Varying a Nanobody Against Bacterial Acylphosphatase

Our target is a bacterial acylphosphatase, a small enzyme that hydrolyzes acyl phosphates. The site spans a helix and neighboring strands, where hydrophobic side chains lie among charged ones.

Target sequence: MQRCFVRVSGKVQGVWYRASAKARAQELGLTGYVKNLEDGQVALVLQGAEPAVAQMLDWCAQGPEQAKVDRVFVDDDWGDEIFLDFSVED

Starting nanobody: EVQLLESGGGEVQPGGSLRLSCAASGFSIIIYPMSWYRQAPGKQREWVSTISISGTTDYAESVKGRFTISRDNAKNTLYLQMSSLRAEDTAVYYCARHRVVWFDPRSDPEDAVWGQGTLVTVKP

The predicted pose of the binder on its target:
Amino acid sequence: MQRCFVRVSGKVQGVWYRASAKARAQELGLTGYVKNLEDGQVALVLQGAEPAVAQMLDWCAQGPEQAKVDRVFVDDDWGDEIFLDFSVED
Amino acid sequence: EVQLLESGGGEVQPGGSLRLSCAASGFSIIIYPMSWYRQAPGKQREWVSTISISGTTDYAESVKGRFTISRDNAKNTLYLQMSSLRAEDTAVYYCARHRVVWFDPRSDPEDAVWGQGTLVTVKP
């Protein structure tokens, strides 16, 4: 089981990023969440099998068609919370 | 705890080959971009090669066609296969784990985890 915190910068809010991320994470069997940050970034928590997390991180670097992703930052040293689904949070 | 342990360095004749290894522990090698850097005596550390989380590889111009970066995900180990070695390849080689999926590898890597390095000496 792999768990990580992700921050995505660029033109990533107002471009359907969160909805697209949820759909992709669910396809990969991941749990966690995605939300917009006040500084314009998108944050995610990804939890699941290592190959699925890696595929999701690759997707995060691309994003939906309207997004322009500048950086994807990953931190795997954050909390112990267990997630049962994948949600969009405000 | 996160650790990187390089091995495989040594002395080699010009034109020779070496394979460097970097055993990773405390994290999964497939969710971080991994790089090799090197530092020759009296010079600044320079980027050698990177493998992305998707497996895409990139190389410094000075080593293209001679060096190959790879990883064995089951062994959680990064490799650098070096061939056609030259005197200017003499350096301490370091592996690095990055926290940024996209970055300019020639820039000073922010928040990277480093190994202690392995010395490669190409004899004159």

Every structure and outcome here is a computed prediction, with no experiment to confirm it. Numbering runs sequentially along each chain, without an antibody scheme, and residues belong to the nanobody unless assigned to the target. Each design is made from, and compared with, the parent sequence, meaning the best so far.

V101 in CDR3 rests against target V72, and their backbones share a hydrogen bond. How is predicted binding affected by V101L? Positively, so the mutation joins the parent sequence. Leucine keeps those contacts and also reaches target L57 and V74, probably filling the hydrophobic space between helix and strand more fully.

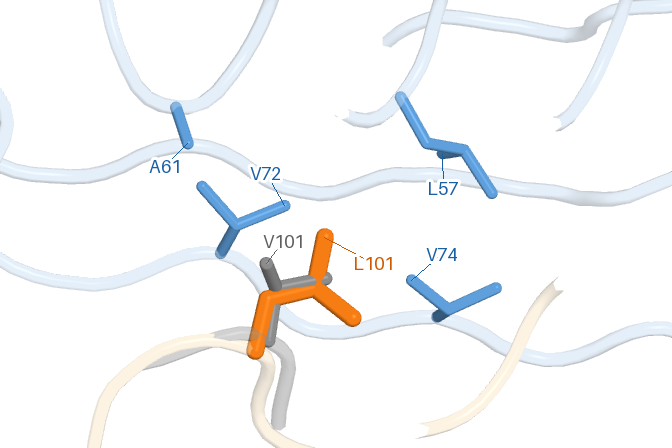
V101L beside target L57, A61, V72 and V74, with the old side chain gray, the new one orange and target residues blue. Each close-up shows one of several predicted models, with close polar atoms joined by dashes; the text counts only contacts that most of the models share.

Y32 in CDR1 lies against target V74 and D76, hydrogen bonding to the latter's backbone and side chain. What is Y32W likely to do to binding? Diminish it, the prediction says, so tyrosine stays. No reliable bound structure emerges, but tryptophan's bulk and lack of a hydroxyl may be responsible.

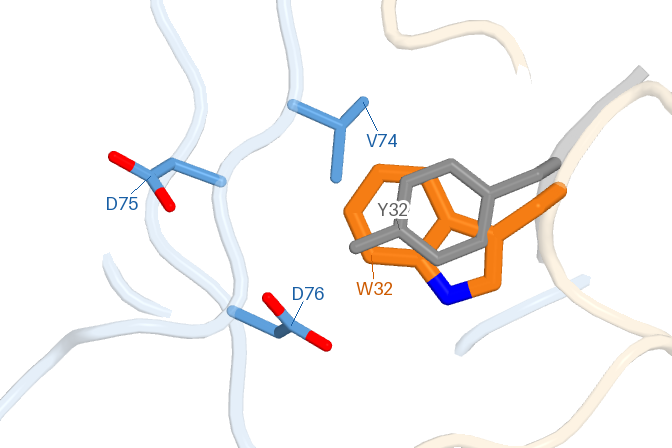
Y32W beside target V74, D75 and D76.

In CDR3, R99 touches target F73, pairs backbones with target V74 and forms a salt bridge with target D75. Do we keep R99N or toss it? Keep it, since predicted binding improves. Asparagine gives up the salt bridge but adds a hydrogen bond to the backbone of target V74, while binder D111 gains a salt bridge to target R71. These gains apparently outweigh the loss.

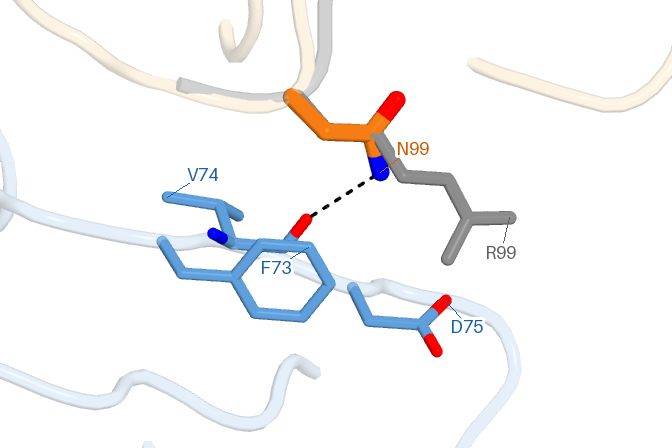
R99N beside target F73, V74 and D75.

S28 in CDR1 hydrogen bonds to target E50, and Y32 holds target V74 and D76. After S28D and Y32W together, how well does the nanobody bind? Far less well, by prediction, and we take neither. Its placement is uncertain, though repulsion between aspartate and target E50 could compound the cost of tryptophan.

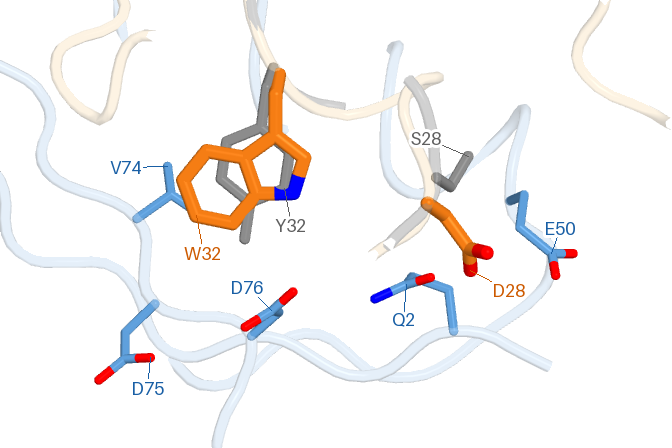
S28D and Y32W beside target Q2, E50, V74, D75 and D76.

I53 in CDR2 contacts target L57 and D58, while L101 nestles among target L57, V72 and V74. Can you tell me what I53T with L101Y does to affinity? The pair sharply lowers predicted affinity and is dropped. With no dependable structure, we cannot separate lost packing at 53 from crowding at 101.

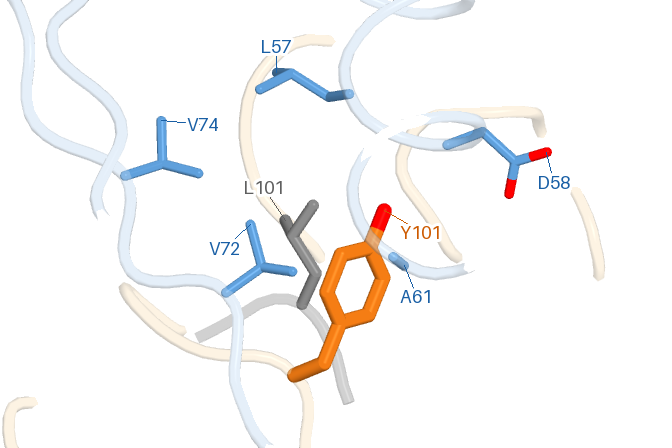
L101Y beside target L57, D58, A61, V72 and V74.

V100 in CDR3 leans on target R71 and F73. How does V100K affect modelled binding? Very negatively, so valine remains. The complex cannot be modelled with confidence, but placing a positive charge beside target R71 is a plausible cause.

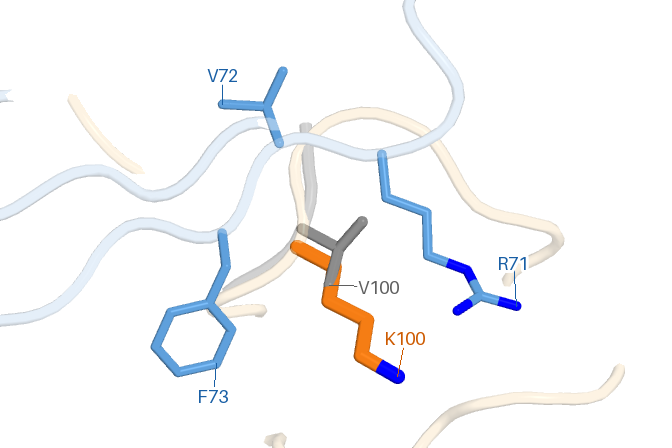
V100K beside target R71, V72 and F73.

Return to L101, seated against target L57, V72 and V74. What should we expect L101W to do to binding? The prediction is a steep decline, and leucine stays. No trustworthy arrangement appears; presumably a space that suits leucine cannot take so large a ring system.

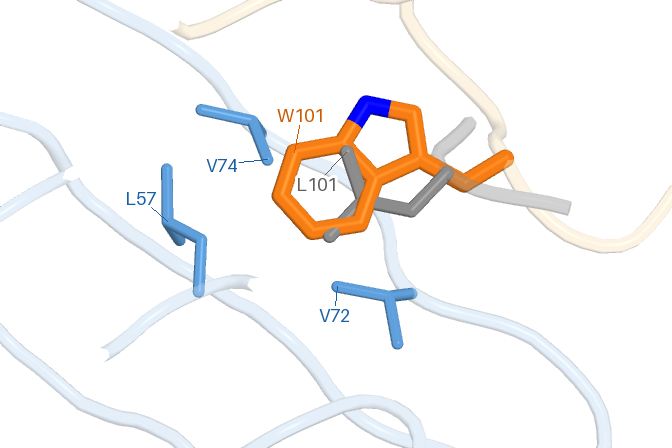
L101W beside target L57, V72 and V74.

I31 in CDR1 touches target Q2, L57 and D76, and L101 meets target L57, V72 and V74. Is I31W with L101M one to keep or toss? Toss, because computed binding is much worse. The binding geometry is unresolved, and either mutation might disturb the fit around target L57.

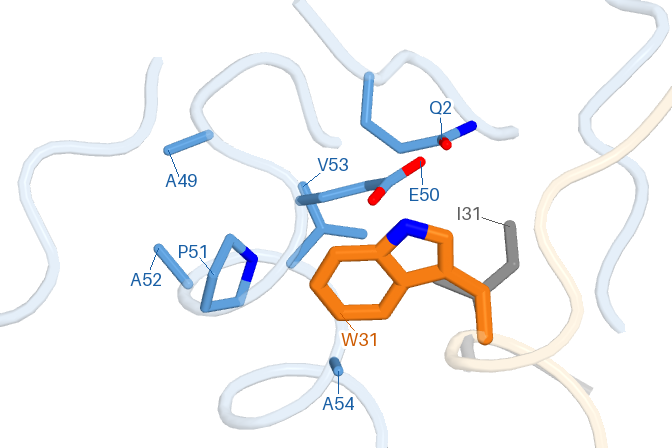
I31W, laid onto the earlier design's pose, beside target Q2 and A49 through A54.

S54 in CDR2 only grazes target D58, while D111 in CDR3 forms its salt bridge with target R71 and touches target F73. After S54F and D111G, how well is the nanobody expected to bind? Less well, so neither is retained. Phenylalanine settles against target D58, which I53 no longer touches, and glycine makes no lasting contact. Elsewhere, V2 meets target W78, I31 meets target V53, and R97 forms a salt bridge with target D76. New contacts evidently need not repay lost ones, though we cannot assign the decline to either mutation.

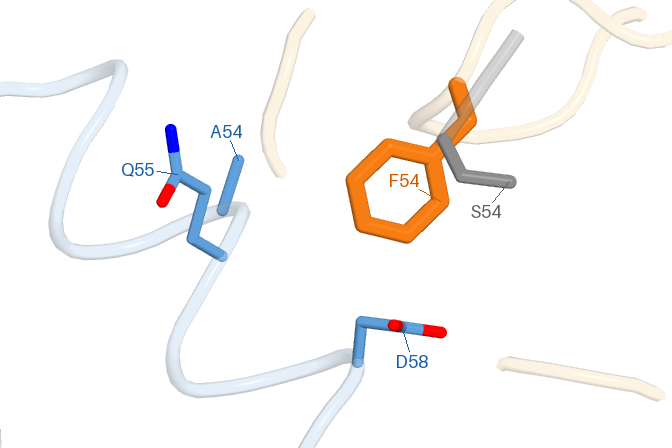
S54F beside target A54, Q55 and D58.

Consider I31 alone, against target Q2, L57 and D76. What would you say I31F does to affinity? It greatly lowers the predicted affinity, and isoleucine stays. There is no convincing structure to inspect, but an aromatic ring may be too bulky here.

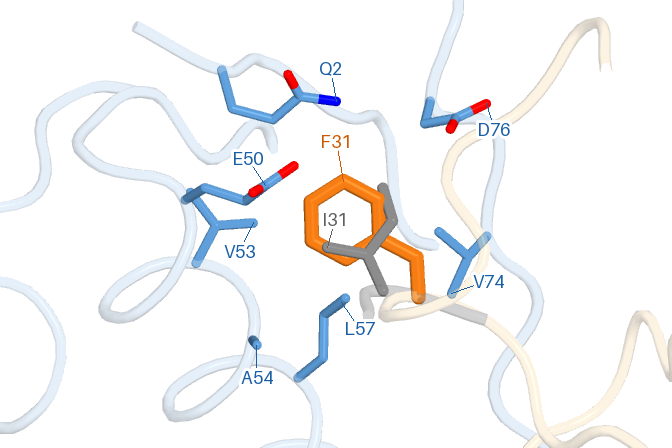
I31F beside target Q2, E50, V53, A54, L57, V74 and D76.

Y32 still rests on target V74 and hydrogen bonds to target D76. How is computed binding affected by Y32V? Very negatively, so we retain tyrosine. Valine touches only target V74, and N99 loses its added backbone bond to that residue. R97 gains a salt bridge to target D76, which seemingly cannot replace tyrosine's packing and hydrogen bonds.

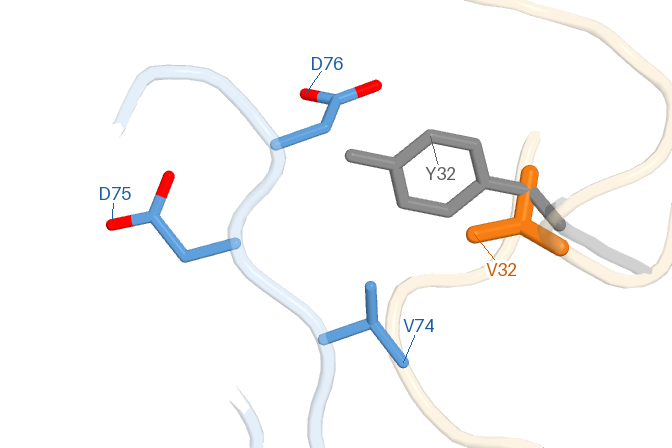
Y32V beside target V74, D75 and D76.

W102 in CDR3 just brushes target A61 and D70. What is W102L likely to do to binding? Enhance it greatly, according to the prediction, and it enters the parent sequence. Leucine sits against target A61 and V69, suggesting that the smaller side chain fits a hydrophobic patch that tryptophan only skims.

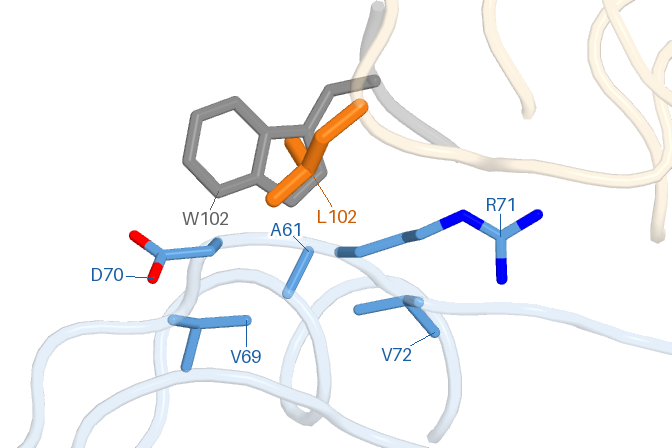
W102L beside target A61 and V69 through V72.

N99 touches target F73 and bonds to the backbone of target V74, while V100 now contacts only target R71. Would you keep or toss N99H with V100Y? Keep both, as modelled binding improves. Histidine preserves asparagine's contacts and adds target D75, and tyrosine spans target R71 and F73. Meanwhile I31 trades target A54 for D76, and binder D111 loses its salt bridge. The rings probably cover the strand better, though neither earns the credit alone.

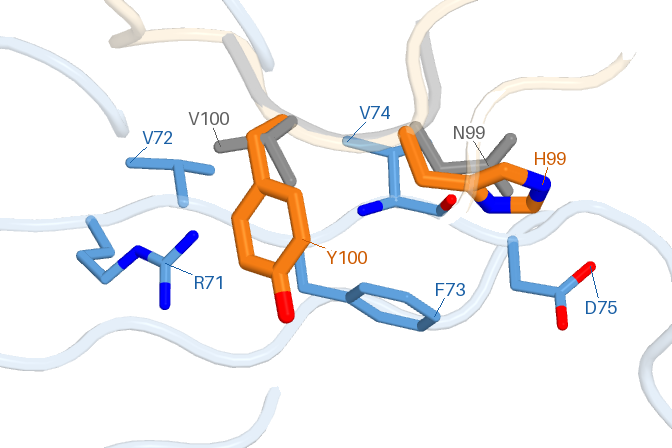
N99H and V100Y beside target R71 through D75.

In this parent sequence, L102 contacts target A61 and V69. After L102W, how well should the nanobody bind? Less well than before, the prediction says, so leucine remains. Tryptophan touches target A61 but misses V69, which suggests that reaching this target valine matters.

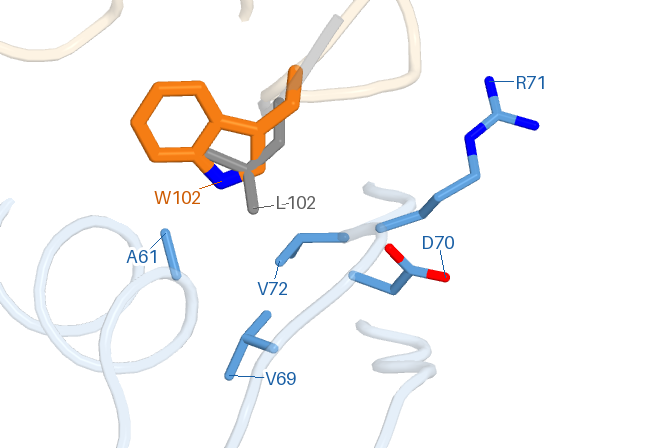
L102W beside target A61 and V69 through V72.

R97, at the start of CDR3, makes only glancing contact with target D76. Can you tell me what R97I does to affinity? It lowers computed affinity and is set aside. Isoleucine has no consistent target contact. S28 gains a hydrogen bond to target Q2, and Y32 gains one to target D75 but loses its packing against target D76. Perhaps arginine's charge complements this acidic patch even at a distance.

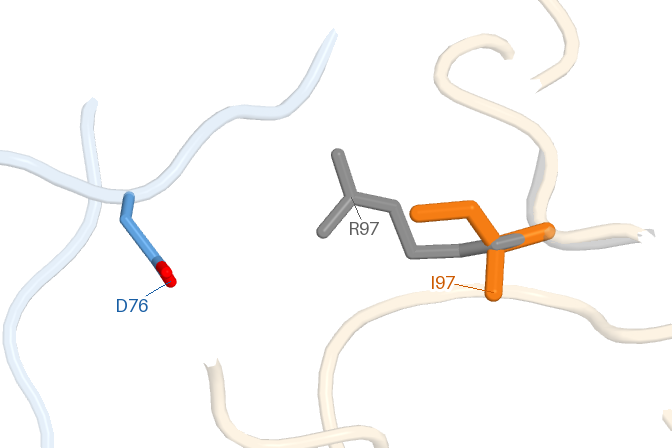
R97I beside target D76.

H99 lies against target F73 and D75 and bonds to the backbone of target V74. How does H99E affect predicted binding? Very negatively, so histidine stays. Glutamate retains only the backbone pairing and the contact with target F73, and binder E110 loses its salt bridge to target R71. Repulsion from target D75 probably contributes.

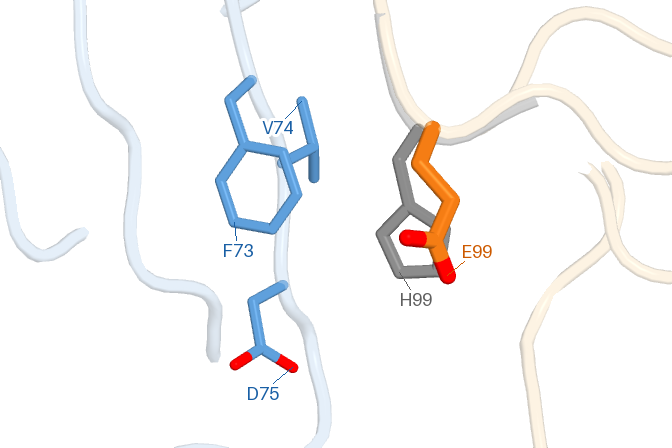
H99E beside target F73, V74 and D75.

Y32 continues to contact target V74 and hydrogen bond to target D76. What is Y32P likely to do to binding? It is predicted to diminish it severely, and the parent sequence stands. Proline makes no stable contact, I31 shifts from target D76 to V53, and binder H99 loses its extra bond to the backbone of target V74. R97 gains a salt bridge to target D75, apparently too little to offset the missing tyrosine.

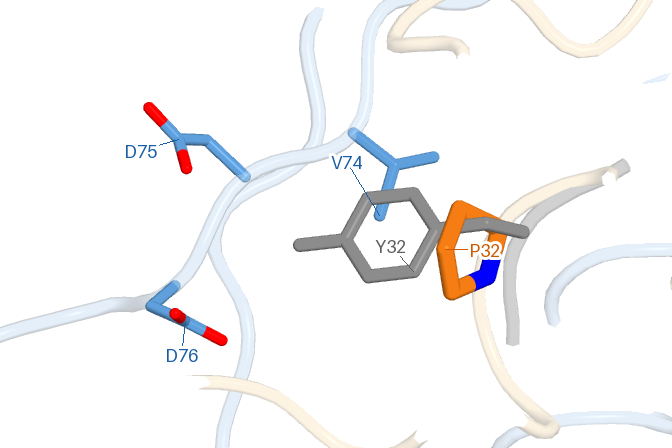
Y32P beside target V74, D75 and D76.

The best design overall carries R99H, V100Y, V101L and W102L relative to the start. It is predicted to bind far better, with a confidently modelled interface.

Final sequence: EVQLLESGGGEVQPGGSLRLSCAASGFSIIIYPMSWYRQAPGKQREWVSTISISGTTDYAESVKGRFTISRDNAKNTLYLQMSSLRAEDTAVYYCARHHYLLFDPRSDPEDAVWGQGTLVTVKP

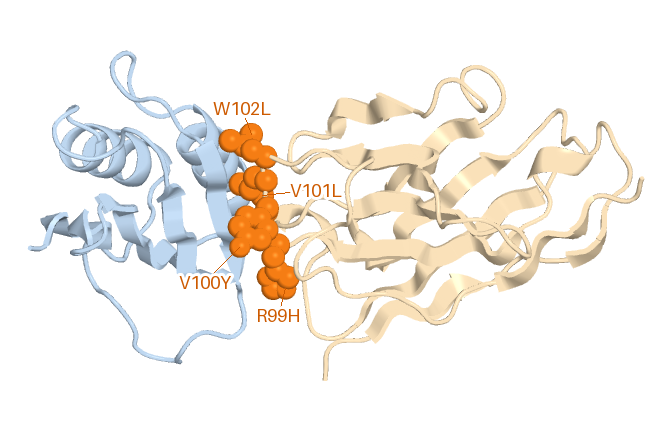
The final complex, with the target pale blue, the binder pale orange and side chains that differ from the start as orange spheres.

So what does this target want? The predictions favor a CDR3 that pairs its backbone with target V72 and V74. They favor leucine at binder 101, among target L57, V72 and V74, and at binder 102, against target A61 and V69. Histidine at 99 and tyrosine at 100, supported as a pair, cover target R71, F73 and D75. In CDR1, they favor isoleucine at 31 and tyrosine at 32, which both packs and hydrogen bonds at target D76. Around this core, S28, I30 and I53 meet the target helix, E110 pairs with target R71, and R97 is worth retaining.

The predictions disfavor bulky aromatics at binder 31, 101 and 102, and every tested replacement of Y32. They also argue against putting like charges together, as with glutamate at binder 99 near target D75 or lysine at binder 100 near target R71.